Nanobody substitutions against a bacterial DUF3791 protein

A tyrosine in a loop near the end of the chain is the landmark of this site on the target, a bacterial DUF3791 domain-containing protein. The binder was a nanobody. Nothing here was measured: every structure and every effect on binding is a computed prediction.

Target sequence: MTDLKKKINYTVVCIAEFADRFDIAVKDAFNYLYKYQGIAFLKEHYDIEHTLSIDDAIDDLIIVCSNNGGYLK

Starting nanobody: EVQLVESGGGVVQPGGSLRLSCAASGFTFSERIMYWYRQAAGIERELIASIDTSGFTLYVKSVKGRFTISRDNSENTMYLQMNSLRAEDTGLYYCATEPGRRRRSREDLHWGQGTLVTVSS

Residues are numbered sequentially along each chain, not by an antibody scheme. At the start, that tyrosine, target Tyr71, lay against binder Ile33 and Tyr35 of CDR1 and Ser50 and Leu58 of CDR2. Binder Asp52 formed a salt bridge with target Lys35. Each step made two substitutions in the best design so far.

The first step combined Ser54Asp in CDR2 with Arg102Tyr in CDR3. The serine had hydrogen-bonded to target Lys35, while the arginine had no lasting contact. The variant's predicted binding outperformed that of the starting design, and both substitutions were kept. Asp54 formed a salt bridge with Lys35 and Tyr102 found no steady partner, so the new charge pair was the likelier cause.

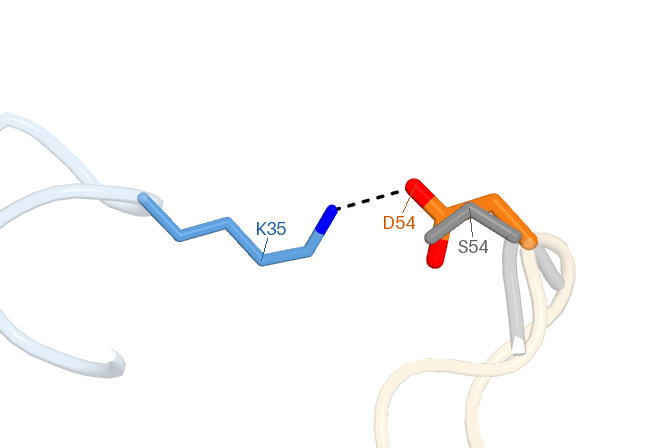
Ser54Asp beside target Lys35, with the old side chain gray, the new one orange and the target blue. Each close-up shows one of several predicted models, with close polar atoms joined by dashes; some don't hold up in repeat predictions, and the text doesn't count them.

Ile33Phe and Phe56Arg replaced the isoleucine on target Tyr71 and a CDR2 ring lying against target Asn31, Tyr32 and Lys35. Affinity was estimated to be far lower than that of the best design so far. The variant could not be placed reliably on the target. Crowding at Tyr71 or a positive charge beside Lys35 could have been responsible.

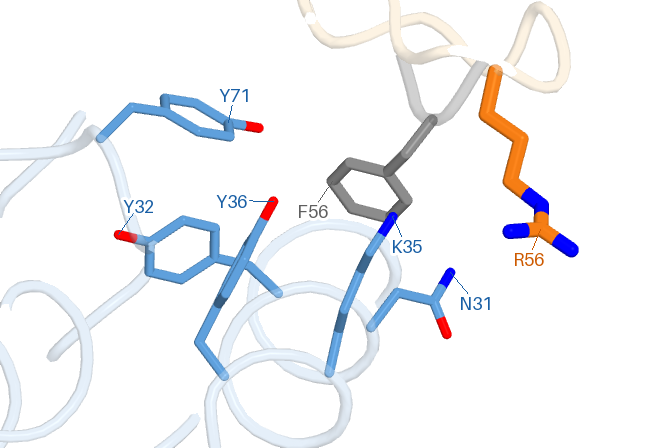
Phe56Arg among target Asn31, Tyr32 and Lys35.

Next came Leu58Tyr with Arg103Ser. Leu58 now rested on target Ile24, Tyr32 and Leu72, and Arg103 in CDR3 hydrogen-bonded to the backbone of target Gly69. Predicted binding went down sharply, and no dependable complex emerged. A rigid, polar-tipped tyrosine may fit poorly in the leucine's greasy niche, though losing the arginine could also have mattered.

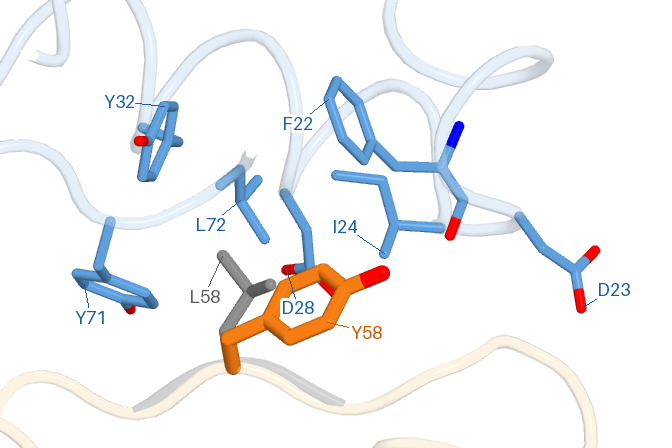
Leu58Tyr, laid onto the earlier design's pose, near target Ile24, Tyr32 and Leu72.

Phe56Pro and Tyr59Trp both altered CDR2, where Phe56 covered target Asn31, Tyr32 and Lys35 and Tyr59 grazed target Ile24 and Asp28. In predicted binding, the variant greatly underperformed the best design so far, and its position was uncertain. Proline restricts the backbone and tryptophan adds bulk, so either might have distorted this stretch.

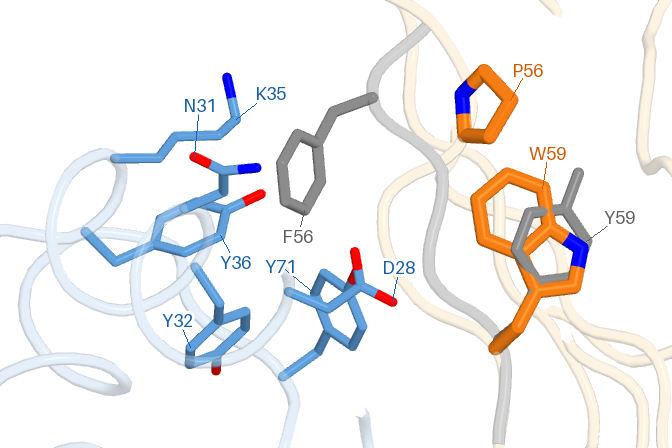
Phe56Pro and Tyr59Trp, overlaid on the earlier pose, with target Asp28, Asn31, Tyr32 and Lys35.

Ile33Phe returned with Arg101Tyr, changing the contact with target Tyr71 and a CDR3 residue that had no steady partner. Estimated affinity was far lower, with no trustworthy bound structure. Both Phe33 variants had now fared badly, suggesting too little room for another ring beside Tyr71.

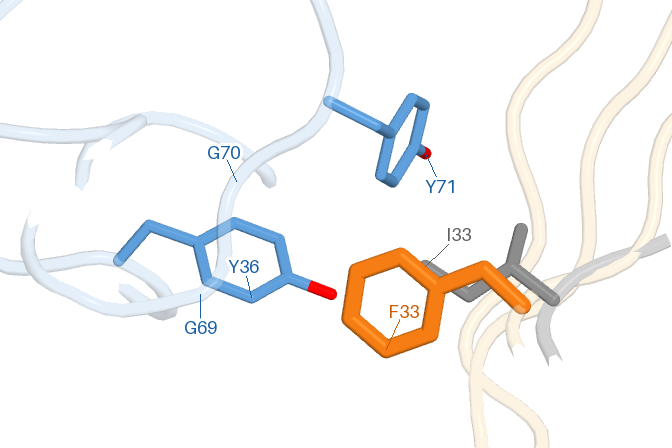
Ile33Phe near target Tyr36, Gly69, Gly70 and Tyr71.

Leu58Tyr was then paired with Ser105Asn. The leucine sat among target Ile24, Tyr32 and Leu72, whereas the CDR3 serine only brushed target Lys73. Modelled binding fell steeply, leaving the new contacts unresolved. Tyr58, shared by two poor variants, was the stronger suspect.

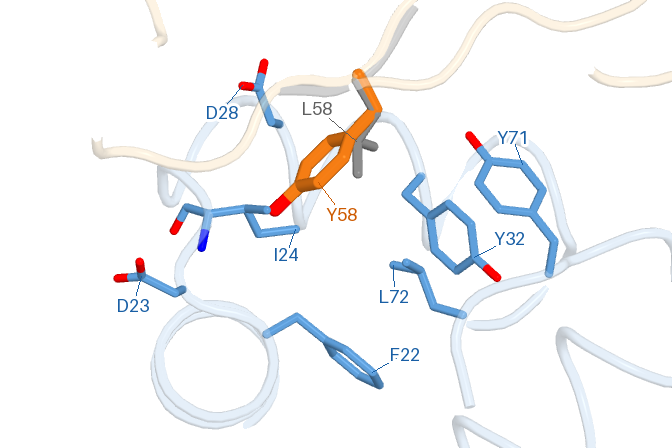
Leu58Tyr, superimposed on the earlier pose, among target Ile24, Asp28, Tyr32, Tyr71 and Leu72.

Ser50Arg came with Arg104Leu. Ser50 both touched and hydrogen-bonded to target Tyr71, and Arg104 in CDR3 scarcely reached target Lys73. The variant's computed binding fell far short of the best design so far, and no clear arrangement was found. A long, charged arginine probably could not fit where the small serine met the tyrosine.

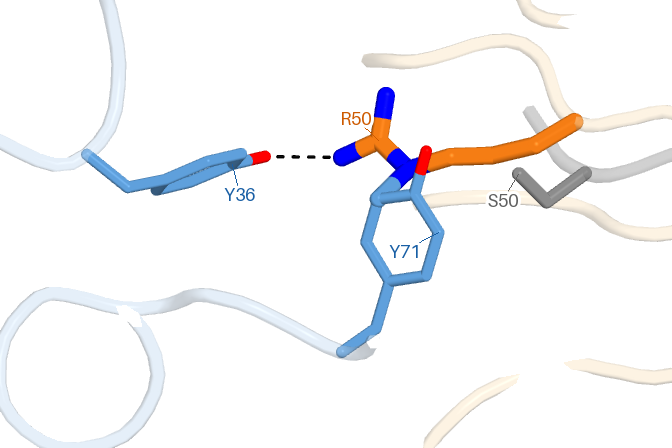
Ser50Arg beside target Tyr36 and Tyr71.

Gly100Gln and Arg106Ser changed two CDR3 residues that had no persistent target contact at this stage. Affinity was estimated to be higher than that of the best design so far, and both were carried forward. Ser106 settled against target Lys73, while Gln100 made no steady contact. Removing a positive charge near that lysine may have helped, but the two effects were not separated.

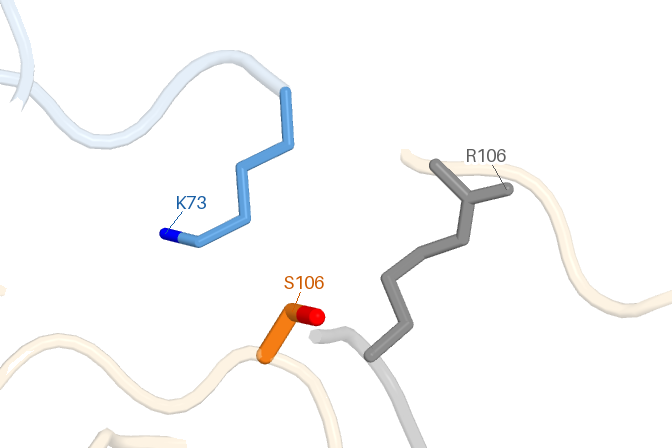
Arg106Ser next to target Lys73.

Tyr35Trp and Asp54Arg replaced a ring resting on target Tyr71 and an acid paired with target Lys35. Predicted binding dropped a long way, with no reliable placement. Reversing the charge would be expected to repel Lys35, and the larger ring may have crowded Tyr71.

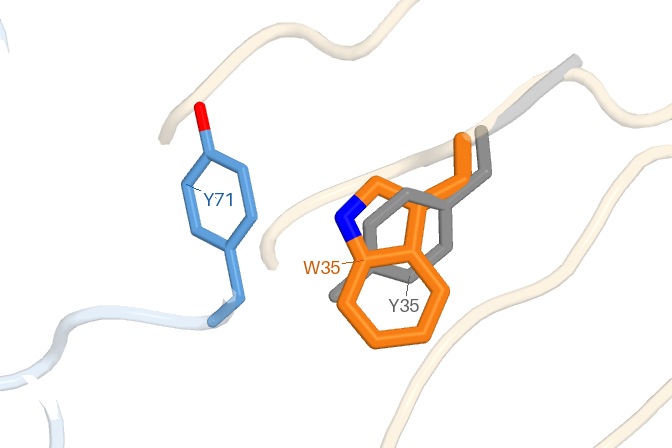
Tyr35Trp beside target Tyr71.

Ile33Asn and Ser106Arg altered residues lying against target Tyr71 and Lys73, respectively. In modelled binding, this variant heavily underperformed the best design so far, and its contacts could not be assigned. Earlier designs had formed a defined complex with Arg106, so suspicion fell mainly on placing polar asparagine against the tyrosine ring.

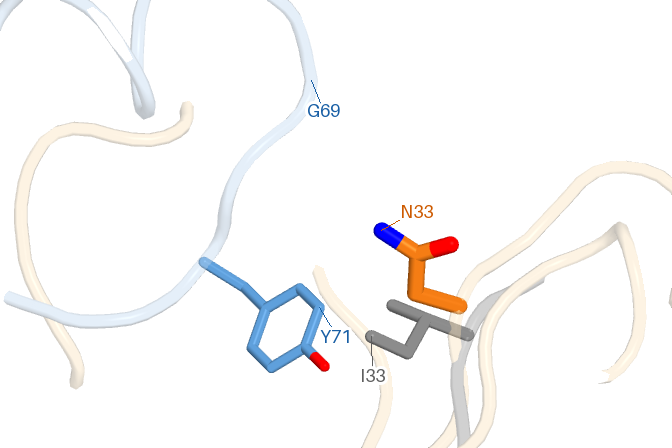
Ile33Asn near target Gly69 and Tyr71.

Glu98Ala and Arg104Lys followed in CDR3. Glu98 formed a salt bridge with target Lys73, while Arg104 then had no stable contact. Estimated affinity was much lower. Ala98 had no steady partner, Lys104 hydrogen-bonded to Lys73 through its backbone, and binder Leu58 lost contact with target Ile24. The missing salt bridge seemed the likeliest cause.

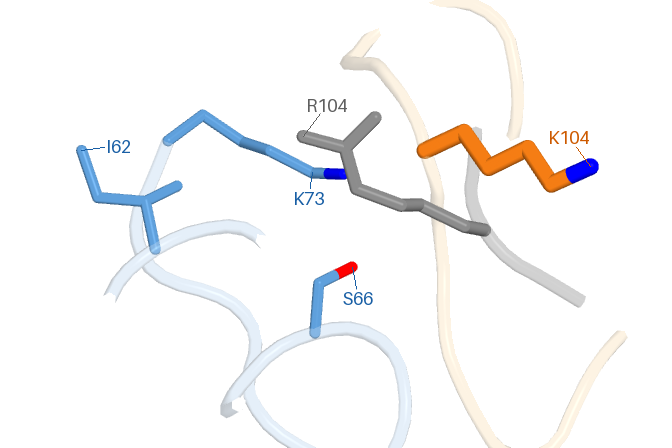
Arg104Lys with target Ile62, Ser66 and Lys73.

Arg32Tyr in CDR1 accompanied Phe56Leu. The arginine had no regular contact, and the phenylalanine lay on target Asn31, Tyr32 and Lys35. Predicted binding went up greatly, and both substitutions were kept. The new tyrosine made no steady contact, while Leu56 still touched Asn31 and Lys35. Binder Asp52 regained its salt bridge to Lys35, Leu58 picked up target Tyr32 again, and Tyr59 gained a backbone-to-backbone hydrogen bond with target Ala25. The smaller leucine may have let CDR2 seat more closely, although Arg32Tyr could have contributed.

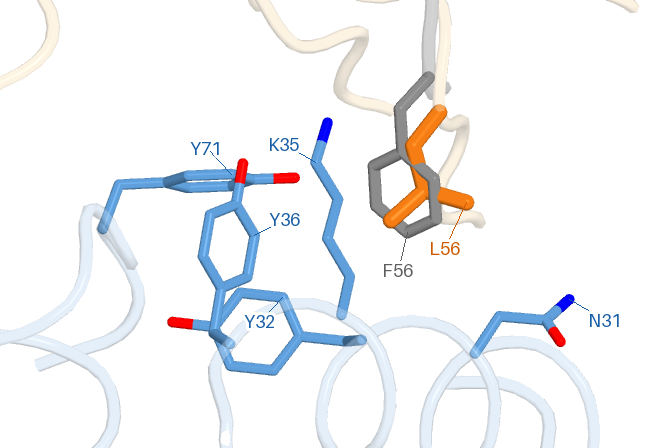
Phe56Leu among target Asn31, Tyr32 and Lys35.

Thr57His was combined with Arg104Leu. Thr57 in CDR2 skimmed target Asp28, and Arg104 now leaned on target Ile63 and Ser66. The variant's predicted binding paralleled that of the best design so far, which was retained. His57 still only skimmed Asp28, Leu104 touched target Ser66 and Lys73, and binder Gln100 lost a hydrogen bond it had acquired with target Tyr36. Both substituted positions appeared fairly tolerant.

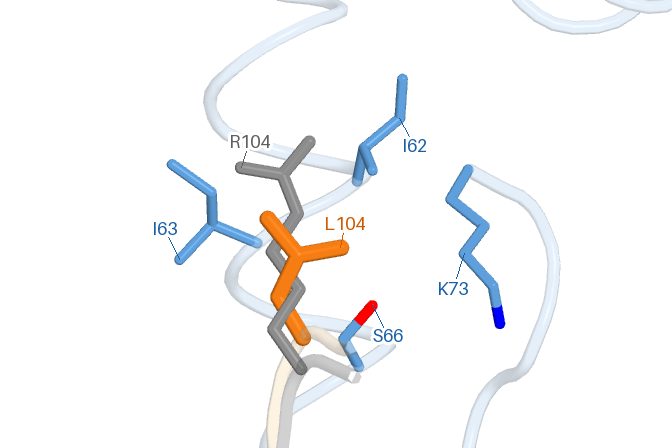
Arg104Leu near target Ile62, Ile63, Ser66 and Lys73.

Tyr102Gln and Arg103His changed neighbors in CDR3. By now Tyr102 lay on target Asn68 and Gly69, and Arg103 shared a backbone hydrogen bond with target Ser66. Affinity was estimated to be lower than that of the best design so far. Both new residues made only glancing contacts around Ser66 and Asn67, suggesting that the loop's hold had loosened.

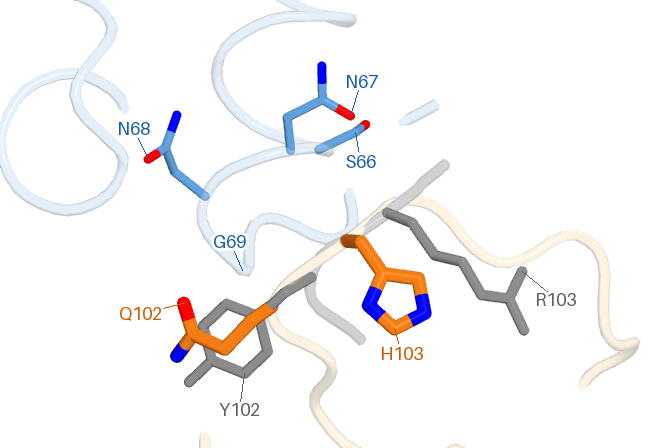
Tyr102Gln and Arg103His along target Ser66, Asn67, Asn68 and Gly69.

Asp54Ala and Leu58Pro replaced an acid paired with target Lys35 and the leucine nestled among target Ile24, Asp28, Tyr32, Tyr71 and Leu72. Computed binding went down sharply, with no convincing complex. Alanine cannot form a salt bridge, and proline probably could not fill the leucine's space, so either could have been costly.

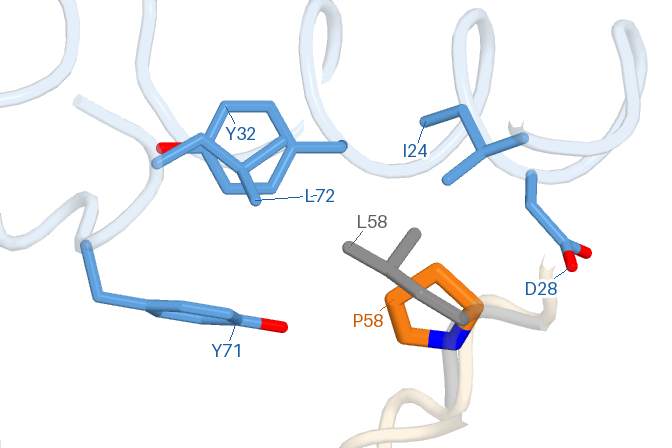
Leu58Pro, laid onto the earlier pose, among target Ile24, Asp28, Tyr32, Tyr71 and Leu72.

Asp54Gln and Leu56Trp changed two partners of target Lys35, with the leucine also touching target Asn31. In predicted binding, the variant underperformed the best design so far by a wide margin. Gln54 had no lasting contact, while Trp56 covered target Asn31, Tyr32 and Lys35. Binder Lys61 gained a salt bridge to target Asp23, but Leu58 lost Tyr32, and Tyr59 lost its backbone hydrogen bonds to target Ala25 and Asp28. The large ring may have unseated CDR2, compounding the loss of Asp54's charge.

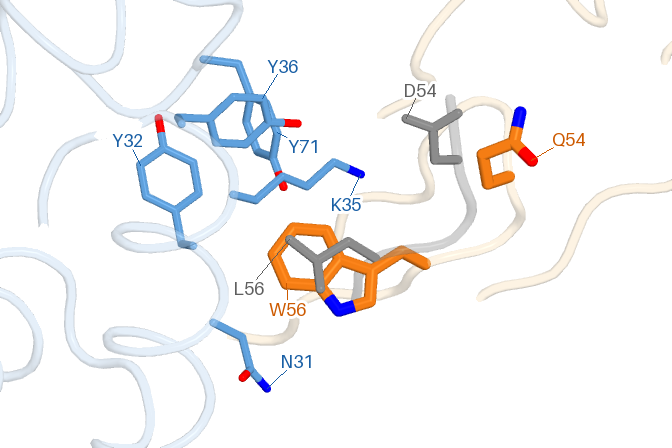
Leu56Trp and Asp54Gln near target Asn31, Tyr32, Lys35 and Tyr36.

Leu56Glu came with Arg101Gln. The leucine touched target Asn31 and Lys35, and the arginine lightly met target Ser66, Gly69 and Gly70. Estimated affinity was far lower than that of the best design so far. Glu56 formed a salt bridge with Lys35, binder Lys61 gained contacts with target Asp23 and Ala25, and Gln101 had no steady partner. Once more, Leu58 lost target Tyr32 and Tyr59 lost its backbone bonds. The added charge pairs apparently could not replace a close fit.

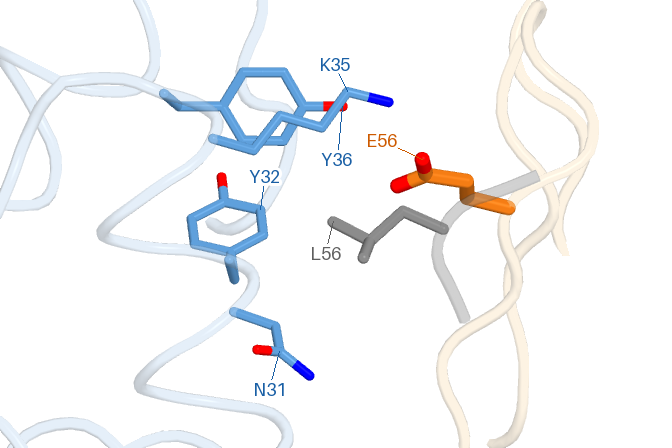
Leu56Glu beside target Asn31, Tyr32, Lys35 and Tyr36.

The best design overall carried Arg32Tyr, Ser54Asp, Phe56Leu, Gly100Gln, Arg102Tyr and Arg106Ser. It was predicted to bind far better than the start, with a confidently modelled interface.

Final sequence: EVQLVESGGGVVQPGGSLRLSCAASGFTFSEYIMYWYRQAAGIERELIASIDTDGLTLYVKSVKGRFTISRDNSENTMYLQMNSLRAEDTGLYYCATEPQRYRRSSEDLHWGQGTLVTVSS

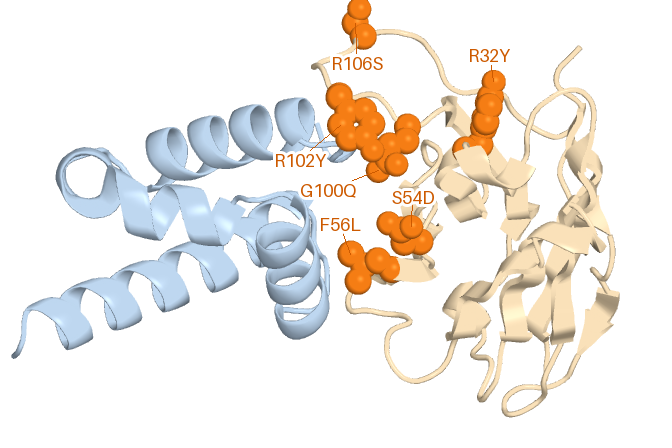
The whole final complex, with the target pale blue, the binder pale orange and side chains that differ from the start as orange spheres.

Because substitutions came in pairs, the preferences at single positions remain inferences. The predictions favor surrounding target Tyr71 with an aliphatic Ile33, an aromatic Tyr35 and a small, hydrogen-bonding Ser50, while Leu58 fills the adjoining hydrophobic niche. Around target Lys35, they favor acids at binder positions 52 and 54 and a medium-sized hydrophobic residue at 56, leaving the backbone of Tyr59 within reach of target Ala25 and Asp28.

At the edges, the favored design pairs Glu98 with target Lys73 and rests Tyr102 and Arg103 along target Ser66 to Gly69. Its framework Lys61 and Lys64, which were never varied, meet target Asp20 and Asp28. Binder positions 57 and 104 seem more forgiving. The predictions argue against extra bulk at 33, 35, 50 or 58, a polar residue at 33, proline at 56 or 58, a charged or oversized residue at 56, and removal of the acids facing the target's two lysines.